Designing a minibinder for N-(5'-phosphoribosyl)anthranilate isomerase

The target is N-(5'-phosphoribosyl)anthranilate isomerase from Clostridium sp. OM02-18AC.

Target sequence: MGARNVTKIKICGLRRPEDIQAVNQYFPDYAGFVFAPGKCQITPGQAEKLSRMLNPNICPVGVFVNESEDIICRLADSGVIRAIQFHGQETEEQIHRMKNRFPDIPVIRAVSMKQDHELKRWDASEADYLLLDAGSGGTGHTFDHSLITQAGAIQNHGF

Starting binder: MTRTVVLPLDKKDGTKIKVTVEEADDGRVKVTVEVTNGEPISVRVIYPGKFPATDDVIVEVEFL

Backbone model:
């Protein structure tokens, strides 16, 4: 294929107005709000304020771990988030329901090689995107992604 | 092709993240993330699934 801009950038863990000011200046494609427990956790009310500050060309992603569908739906209905990331033990039935309810909102499913036995192959999920997570042992490291994006690598995740 | 995004983490100490994405003509992608002051981050790759909204590959940088 000819020259194609295939790689998008997501900056996750935004908590402060200063973080939004930075992403508005440098324009990543996605901005991640983490609602799950952890150092970067924000509340729906905090996310509403930050999302209002976000440039509309940047897609706000809600990151959840086994969160109530009511809360997720309210955030999506209000436009606070425009993409959903499931990072827990959410089922394919949940993904199916979210895609039916919000057909224009992409769903990201984190896949843990240690815990997610139900997703044996990448083609068994209705999620728009799959995130490879090394598990609960922490993985804050940088690696060369060139081998991951070679032809066939995405279709053969070993699932 | 090269795309660079620079994001301050903390304006008081001047910490910045510089994400550089280099795409070769054969489709290989190299992602380099440089963090001023050694702030810990994670880098993950998000791949299109079977029924994707787009065929994009998304590089995620997360503050730790």
């Amino acid at each position: 294929m000819g020259a194609r801009n295939v790689t998008k950038i997501k900056i996750c863990g935004l908590r402060r107005p200063e973080d939004i000011q930075a992403v508005n200046q440098y324009f990543p494609d996605y901005a991640g709000f983490v609602f799950a427990p952890g150092k970067c956790q924000i509340t729906p009310g905090q996310a509403e304020k930050l999302s209002r500050m976000l440039n509309p060309n940047i897609c706000p992603v809600g990151v959840f771990v086994n969160e109530s569908e009511d809360i997720i739906c309210r955030l999506a209905d209000s436009g606070v988030i425009r993409a959903i990331q499931f990072h827990g033990q959410e089922t394919e039935e949940q993904i199916h329901r979210m895609k039916n309810r919000f057909p224009d909102i992409p769903v990201i499913r984190a896949v843990s090689m240690k815990q997610d036995h139900e997703l044996k192959r990448w083609d068994a999920s209705e999620a728009d995107y799959l995130l490879l997570d090394a598990g609960s042992g922490g993985t804050g490291h940088t690696f060369d992604h060139s081998l991951i994006t070679q032809a066939g690598a995405i279709q053969n995740h070993g699932f | 092709m090269t795309r660079t995004v620079v994001l301050p983490l903390d304006k008081k100490d001047g910490t910045k993240i510089k994400v550089t994405v280099e795409e070769a003509d054969d489709g290989r992608v190299k992602v380099t993330v440089e963090v001023t002051n050694g702030e810990p981050i994670s880098v993950r790759v998000i791949y299109p699934g079977k029924f994707p909204a787009t065929d994009d590959v998304i590089v995620e940088v997360e503050f730790l």

Every structure and effect described here is a computer prediction, not a measurement.

1. Does V5I+L7F+E23D+P40K improve the binder's predicted recognition of the target? Result: Yes, recognition improves. In the binder's first strand, the larger I5 adds target I11 and P28 to its contacts, while F7 trades target I11 and Y26 for L14 and D19. Binder D23 gains hydrogen bonds to target T7, and binder K40 makes no lasting contact. Fuller hydrophobic packing and the new bonds may both help. This candidate replaces the start as the reference, the best design so far.

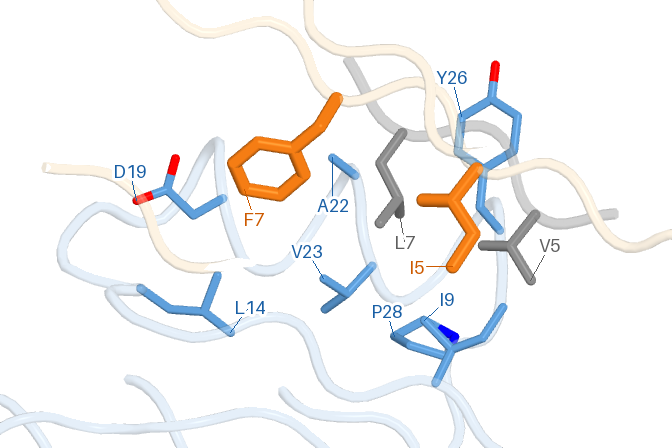
L7F and V5I near target I9, A22 and Y26, with old side chains gray, new ones orange and target residues blue. These views use one predicted model apiece and draw its polar contacts as dashes; the text goes by what most predictions agree on, which may be fewer bonds.

2. Weaker or stronger in the model: the binder with D23E+V31I+R44Y+T54I? Result: Much weaker. No reliable complex emerges, so the cause is unclear. The mutations alter binder residues that hydrogen-bond to target T7 and Y129 and lie against target F143, L131 and D133.

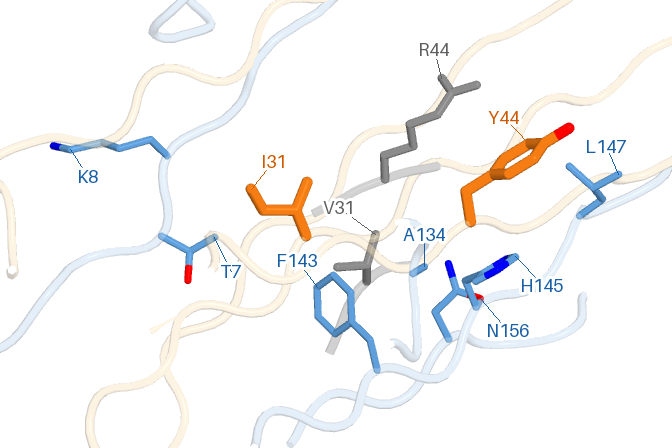
R44Y and V31I, laid onto the reference pose, with target A134, F143 and H145.

3. Is the V6I variant predicted to bind less well than the reference? Result: No, about as well. Either side chain at this first-strand position rests against target Y26, so the extra carbon seems to add little. The reference stays.

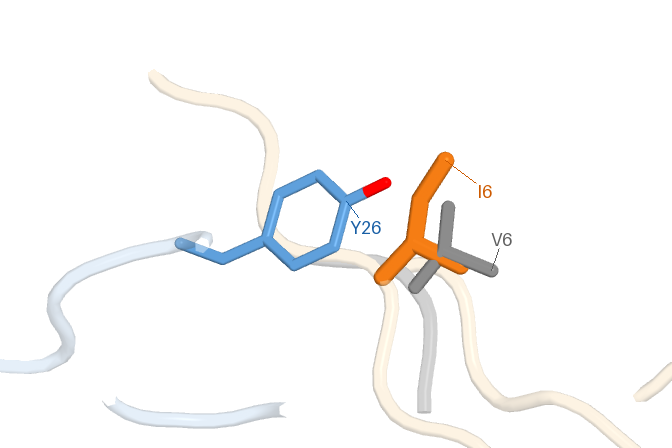
V6I beside target Y26.

4. Does V6I+T54D impair modelled binding? Result: Yes, binding is impaired. Binder I6 still meets target Y26, but the loop residue D54 only grazes target Y129, to which threonine was hydrogen-bonded. Since V6I alone is neutral, T54D is the likelier cause.

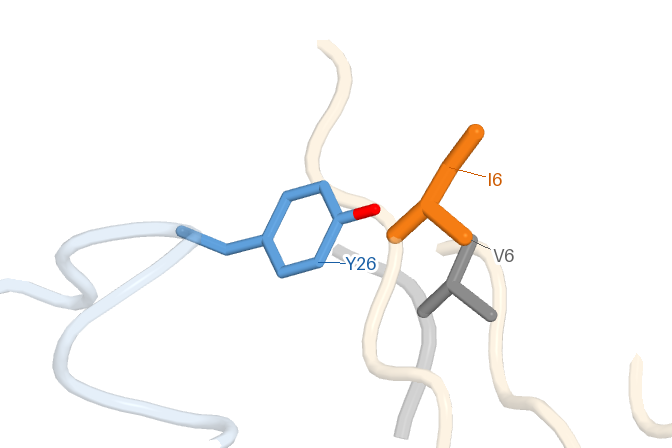
V6I with target Y26.

5. Does T54D alone improve predicted recognition? Result: No, recognition worsens. Aspartate keeps a hydrogen bond to target Y129, but the one from the binder backbone is lost, and binder A53 lets go of target D128. A negative charge near that aspartate may unsettle the loop.

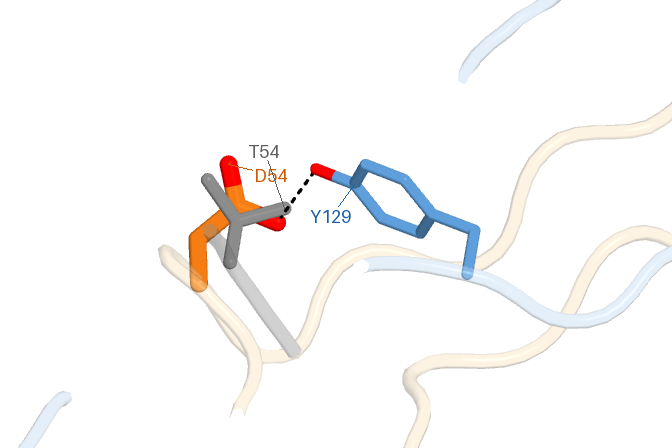
T54D beside target Y129.

6. Weaker or stronger, as computed: the binder with R44M+A53N? Result: Weaker. In the binder's fourth strand, methionine keeps target L131 but loses D133, a natural partner for arginine. Binder N53 retains its backbone bond to target D128 but now leans toward P106, and the pose moves. Either mutation could be responsible.

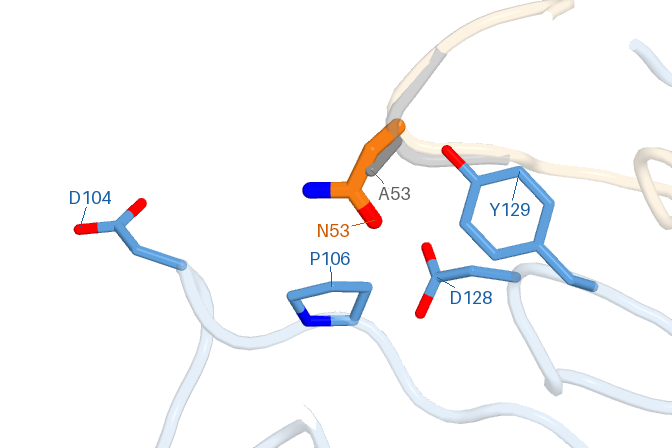
A53N among target P106, D128 and Y129.

7. Is the V45T+P52E+F63L+L64V variant expected to bind less well than the reference? Result: Yes, far less well. The model finds no convincing placement, leaving the cause open. In the reference, binder V45 and F63 pair through their backbones with target L132 and C12, so both strand pairings may be disturbed.

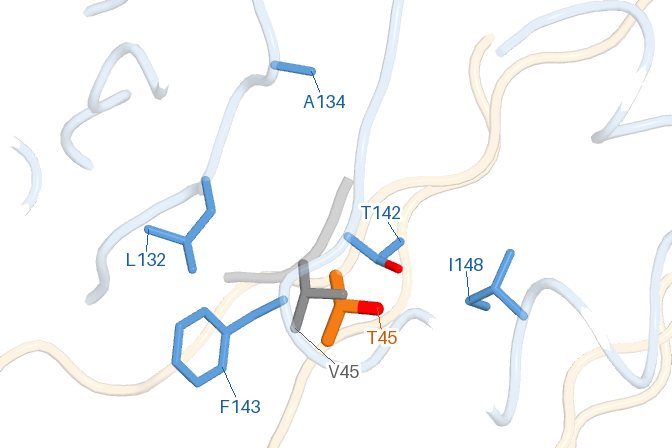
V45T near target L132, F143 and I148.

8. Does V35T+I41V impair predicted binding? Result: No, it improves binding. Neither position, in a binder loop and the fourth strand, holds a steady target contact before or after. The binder resettles and its Y47 exchanges target F159 for I148, but the contacts do not clearly explain the gain. This candidate becomes the reference.

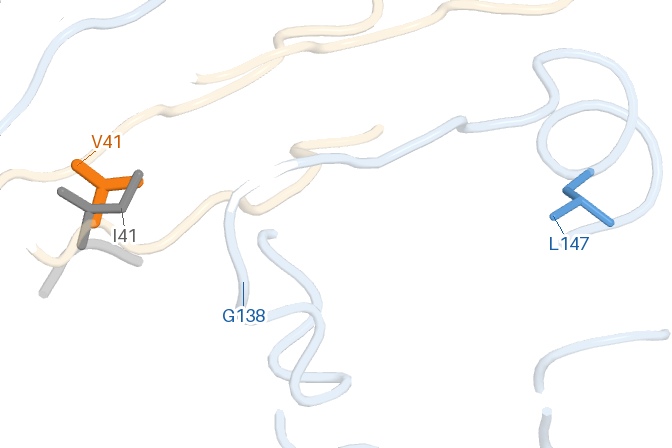
I41V with target G138 and L147.

9. Does V61L improve modelled recognition? Result: Yes, recognition improves. This residue in the binder's fifth strand keeps its backbone hydrogen bonds to target K10 and C12, and the longer leucine now reaches target I11. The pose adjusts and binder F63 loses its bond to target C12, but the added hydrophobic contact plausibly outweighs that. V61L joins the reference.

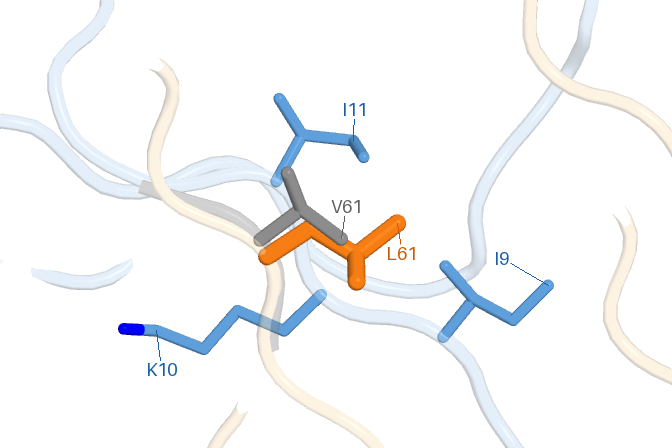
V61L against target I9, K10 and I11.

10. Weaker or stronger in the prediction: the binder with I5V+A53S? Result: Much weaker. The smaller valine keeps target Y26 but gives up I11 and P28. Serine loses alanine's hold on target D128, and binder T54 drops a hydrogen bond to target Y129. Two separate patches loosen, so neither mutation can be singled out.

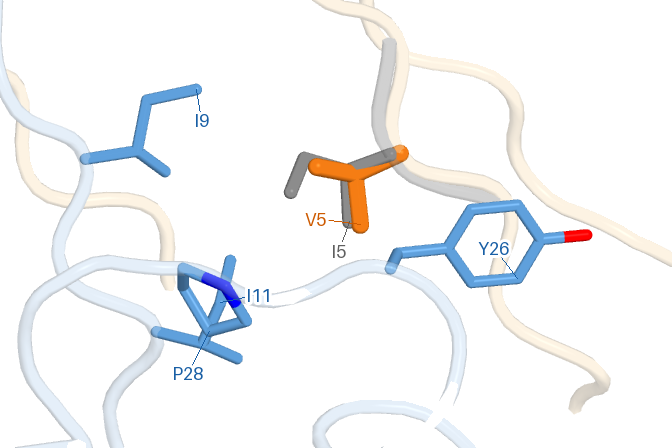
I5V near target I11, Y26 and P28.

11. Is the V21M variant predicted to bind less well than the reference? Result: Yes, far less well. In the binder's second strand, methionine touches target T7 as well as I9. However, the pose changes, and binder R3 and I5 lose target I9 and I11, respectively. The long side chain probably crowds a site that suits valine.

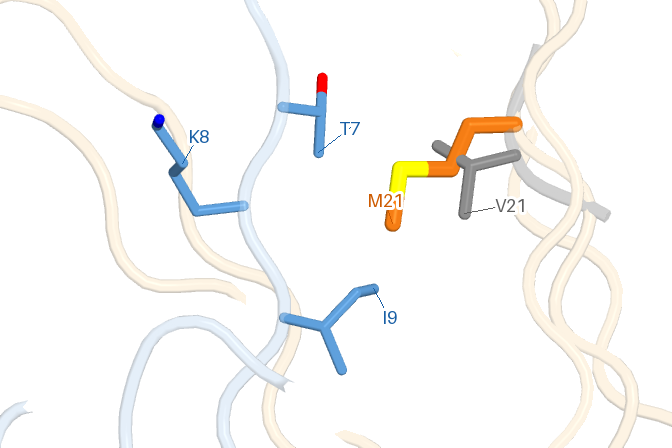
V21M with target T7, K8 and I9, the old binder laid onto the new pose.

12. Does R44E+D55E+I58K+L61Y impair computed binding? Result: Yes, severely, and no dependable structure is obtained. Binder E44 replaces a salt bridge to target D133 with like charges. Binder K58 brings a positive charge to where isoleucine nestled among target K8, I9, K10, Y30 and Y129, and binder Y61 adds bulk near target I11. Any of these could hurt.

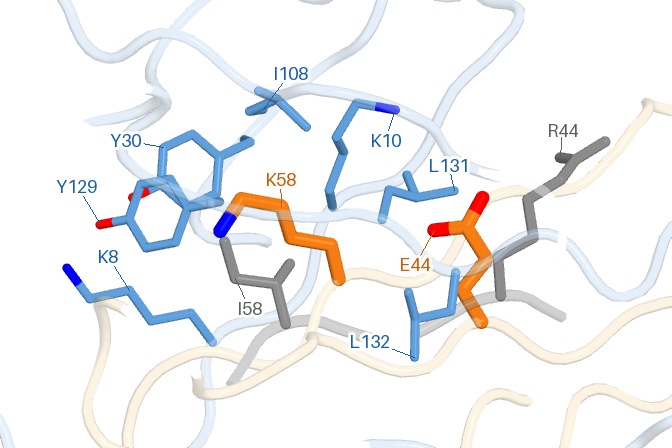
I58K and R44E with target K8, K10, Y129 and L131.

13. Does V6I+G49K improve predicted recognition? Result: No, recognition worsens. Binder I6 stays on target Y26. In the binder loop, K49 keeps glycine's backbone bond to target D128 and adds contacts with target W122, D123, S125 and L130. These gains do not explain the decline; perhaps the loop needs glycine's flexibility.

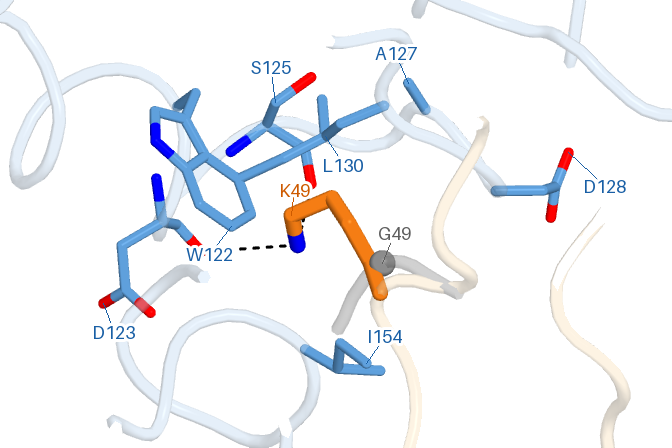
G49K among target W122, D123, S125 and D128.

14. Weaker or stronger in the model: the binder with V57I? Result: Neither. This fifth-strand residue keeps its backbone pairing with target K8 and gains contact with T7, while binder T54 loses a hydrogen bond to target Y129. The changes may cancel, and the reference stands.

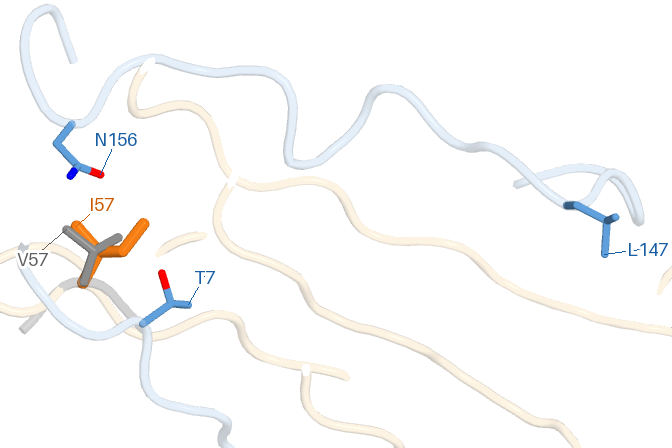
V57I near target T7.

15. Is the L64N variant expected to bind less well than the reference? Result: No, about as well. The binder's last residue only brushes target K39 in either form, so its polarity seems unimportant. The mutation is not kept.

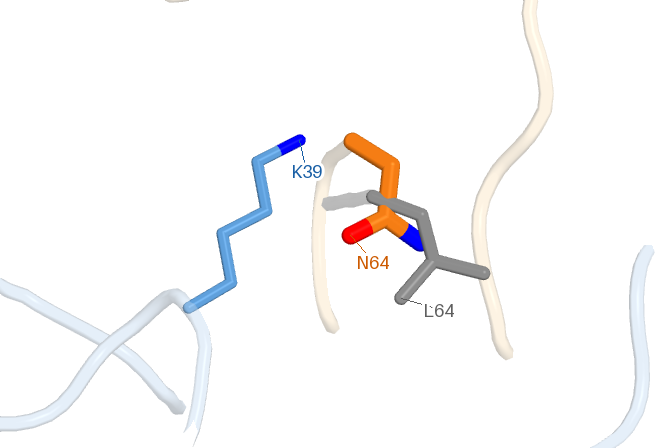
L64N beside target K39.

16. Does V19L+G49K impair modelled binding? Result: Yes, binding is impaired. In the binder's second strand, L19 hardly reaches target I9 and I11. Binder K49 again hydrogen-bonds to the backbone of target D123 and S125, while binder D10 loses its salt bridge to target R15. A second decline with G49K casts suspicion on the lysine, though it is never tested alone.

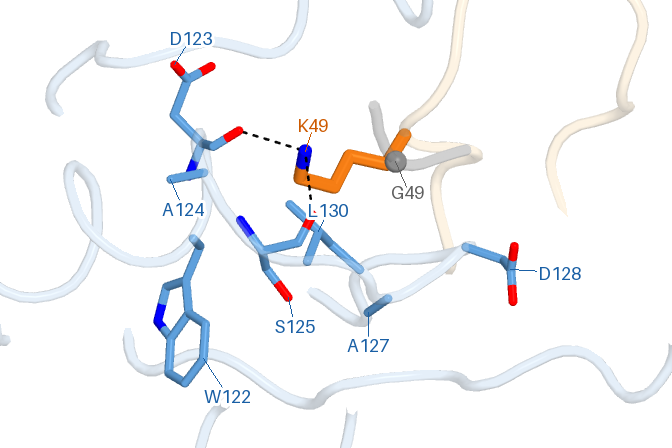
G49K with target D123, S125 and L130.

17. Does D55R+F63P improve predicted recognition? Result: No, recognition worsens sharply. Binder loop position 55 stays peripheral, skimming target Q155 instead of N5. At position 63, proline loses phenylalanine's contact with target I11. Proline also fits strands poorly, making it the likelier, though unproven, cause.

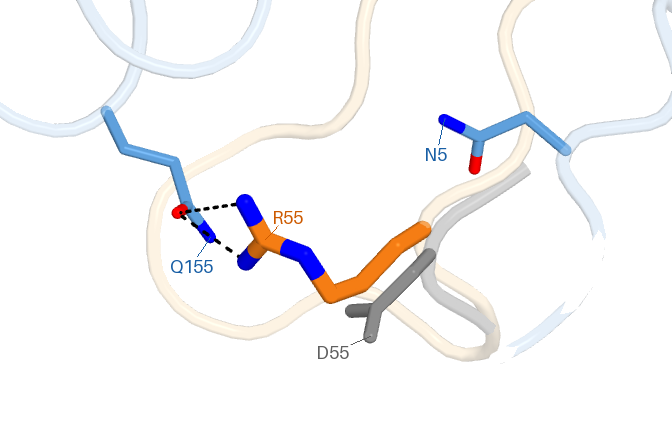
D55R with target N5 and Q155.

18. Weaker or stronger, as computed: the binder with R28F+V41R+A53E+L61F? Result: Much weaker. Binder F28 forfeits the salt bridge to target D144, R41 finds no stable partner, and E53 detaches from target D128, possibly through charge repulsion. Binder F61 reaches target I9 as well as I11, but binder I5 loses target I11 and P28, which suggests crowding. The individual effects cannot be separated.

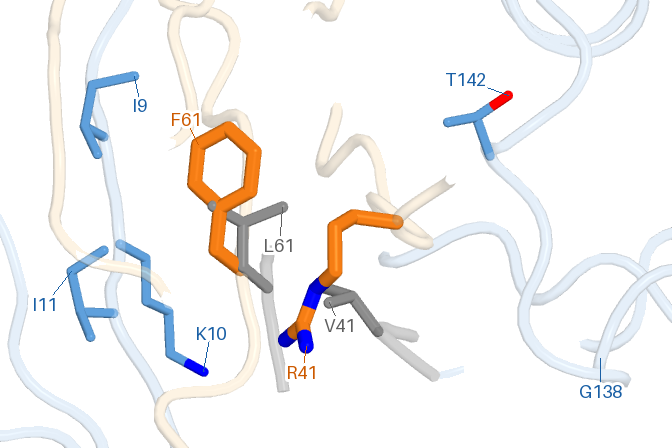
L61F and V41R with target I9, I11 and G138.

The best design overall is candidate 9, which carries V5I+L7F+E23D+V35T+P40K+I41V+V61L. It is predicted to bind far better than the start, with a confidently modelled interface.

Final binder: MTRTIVFPLDKKDGTKIKVTVEDADDGRVKVTVETTNGEKVSVRVIYPGKFPATDDVIVELEFL

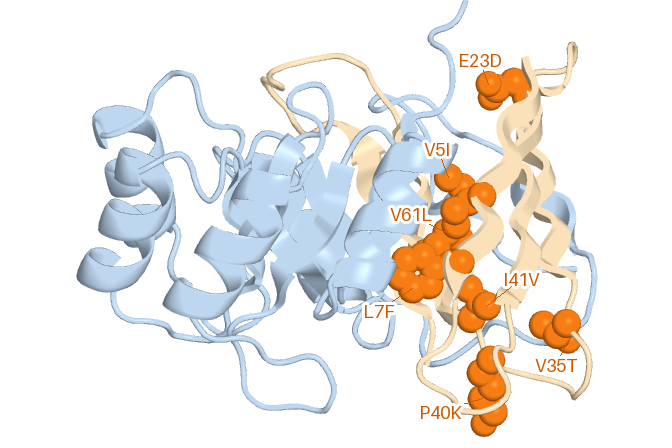
The final complex, with the target pale blue, the binder pale orange and side chains that differ from the start as orange spheres.

What does this target want from a binder? The predictions favor backbone pairing along two target strands: binder V57, V59 and L61 with target K8, K10 and C12, and binder V45 and Y47 with target L132 and L130. Around target I9, I11, A22 and Y26, they favor closely fitted hydrophobic side chains at binder I5, F7, V21, L61 and F63. Leucine at 61 is the one gain traced to a single mutation. Binder I46 and I58 supply further hydrophobic contact around target Y129.

The favored design also pairs opposite charges: binder R3, R28 and R44 with target D29, D144 and D133, and binder D10 and E60 with target R15/R16 and K10. Binder D23 hydrogen-bonds to target T7, while the small loop residues G49, A53 and T54 hold target D128 and Y129.

Binder positions 6, 57 and 64 tolerate the substitutions tried. The predictions argue most directly against methionine at 21 and aspartate at 54. Less certainly, since these come only in combinations, they argue against lysine at 49 or 58, proline at 63, aromatic rings at 61, and replacing R44 or A53.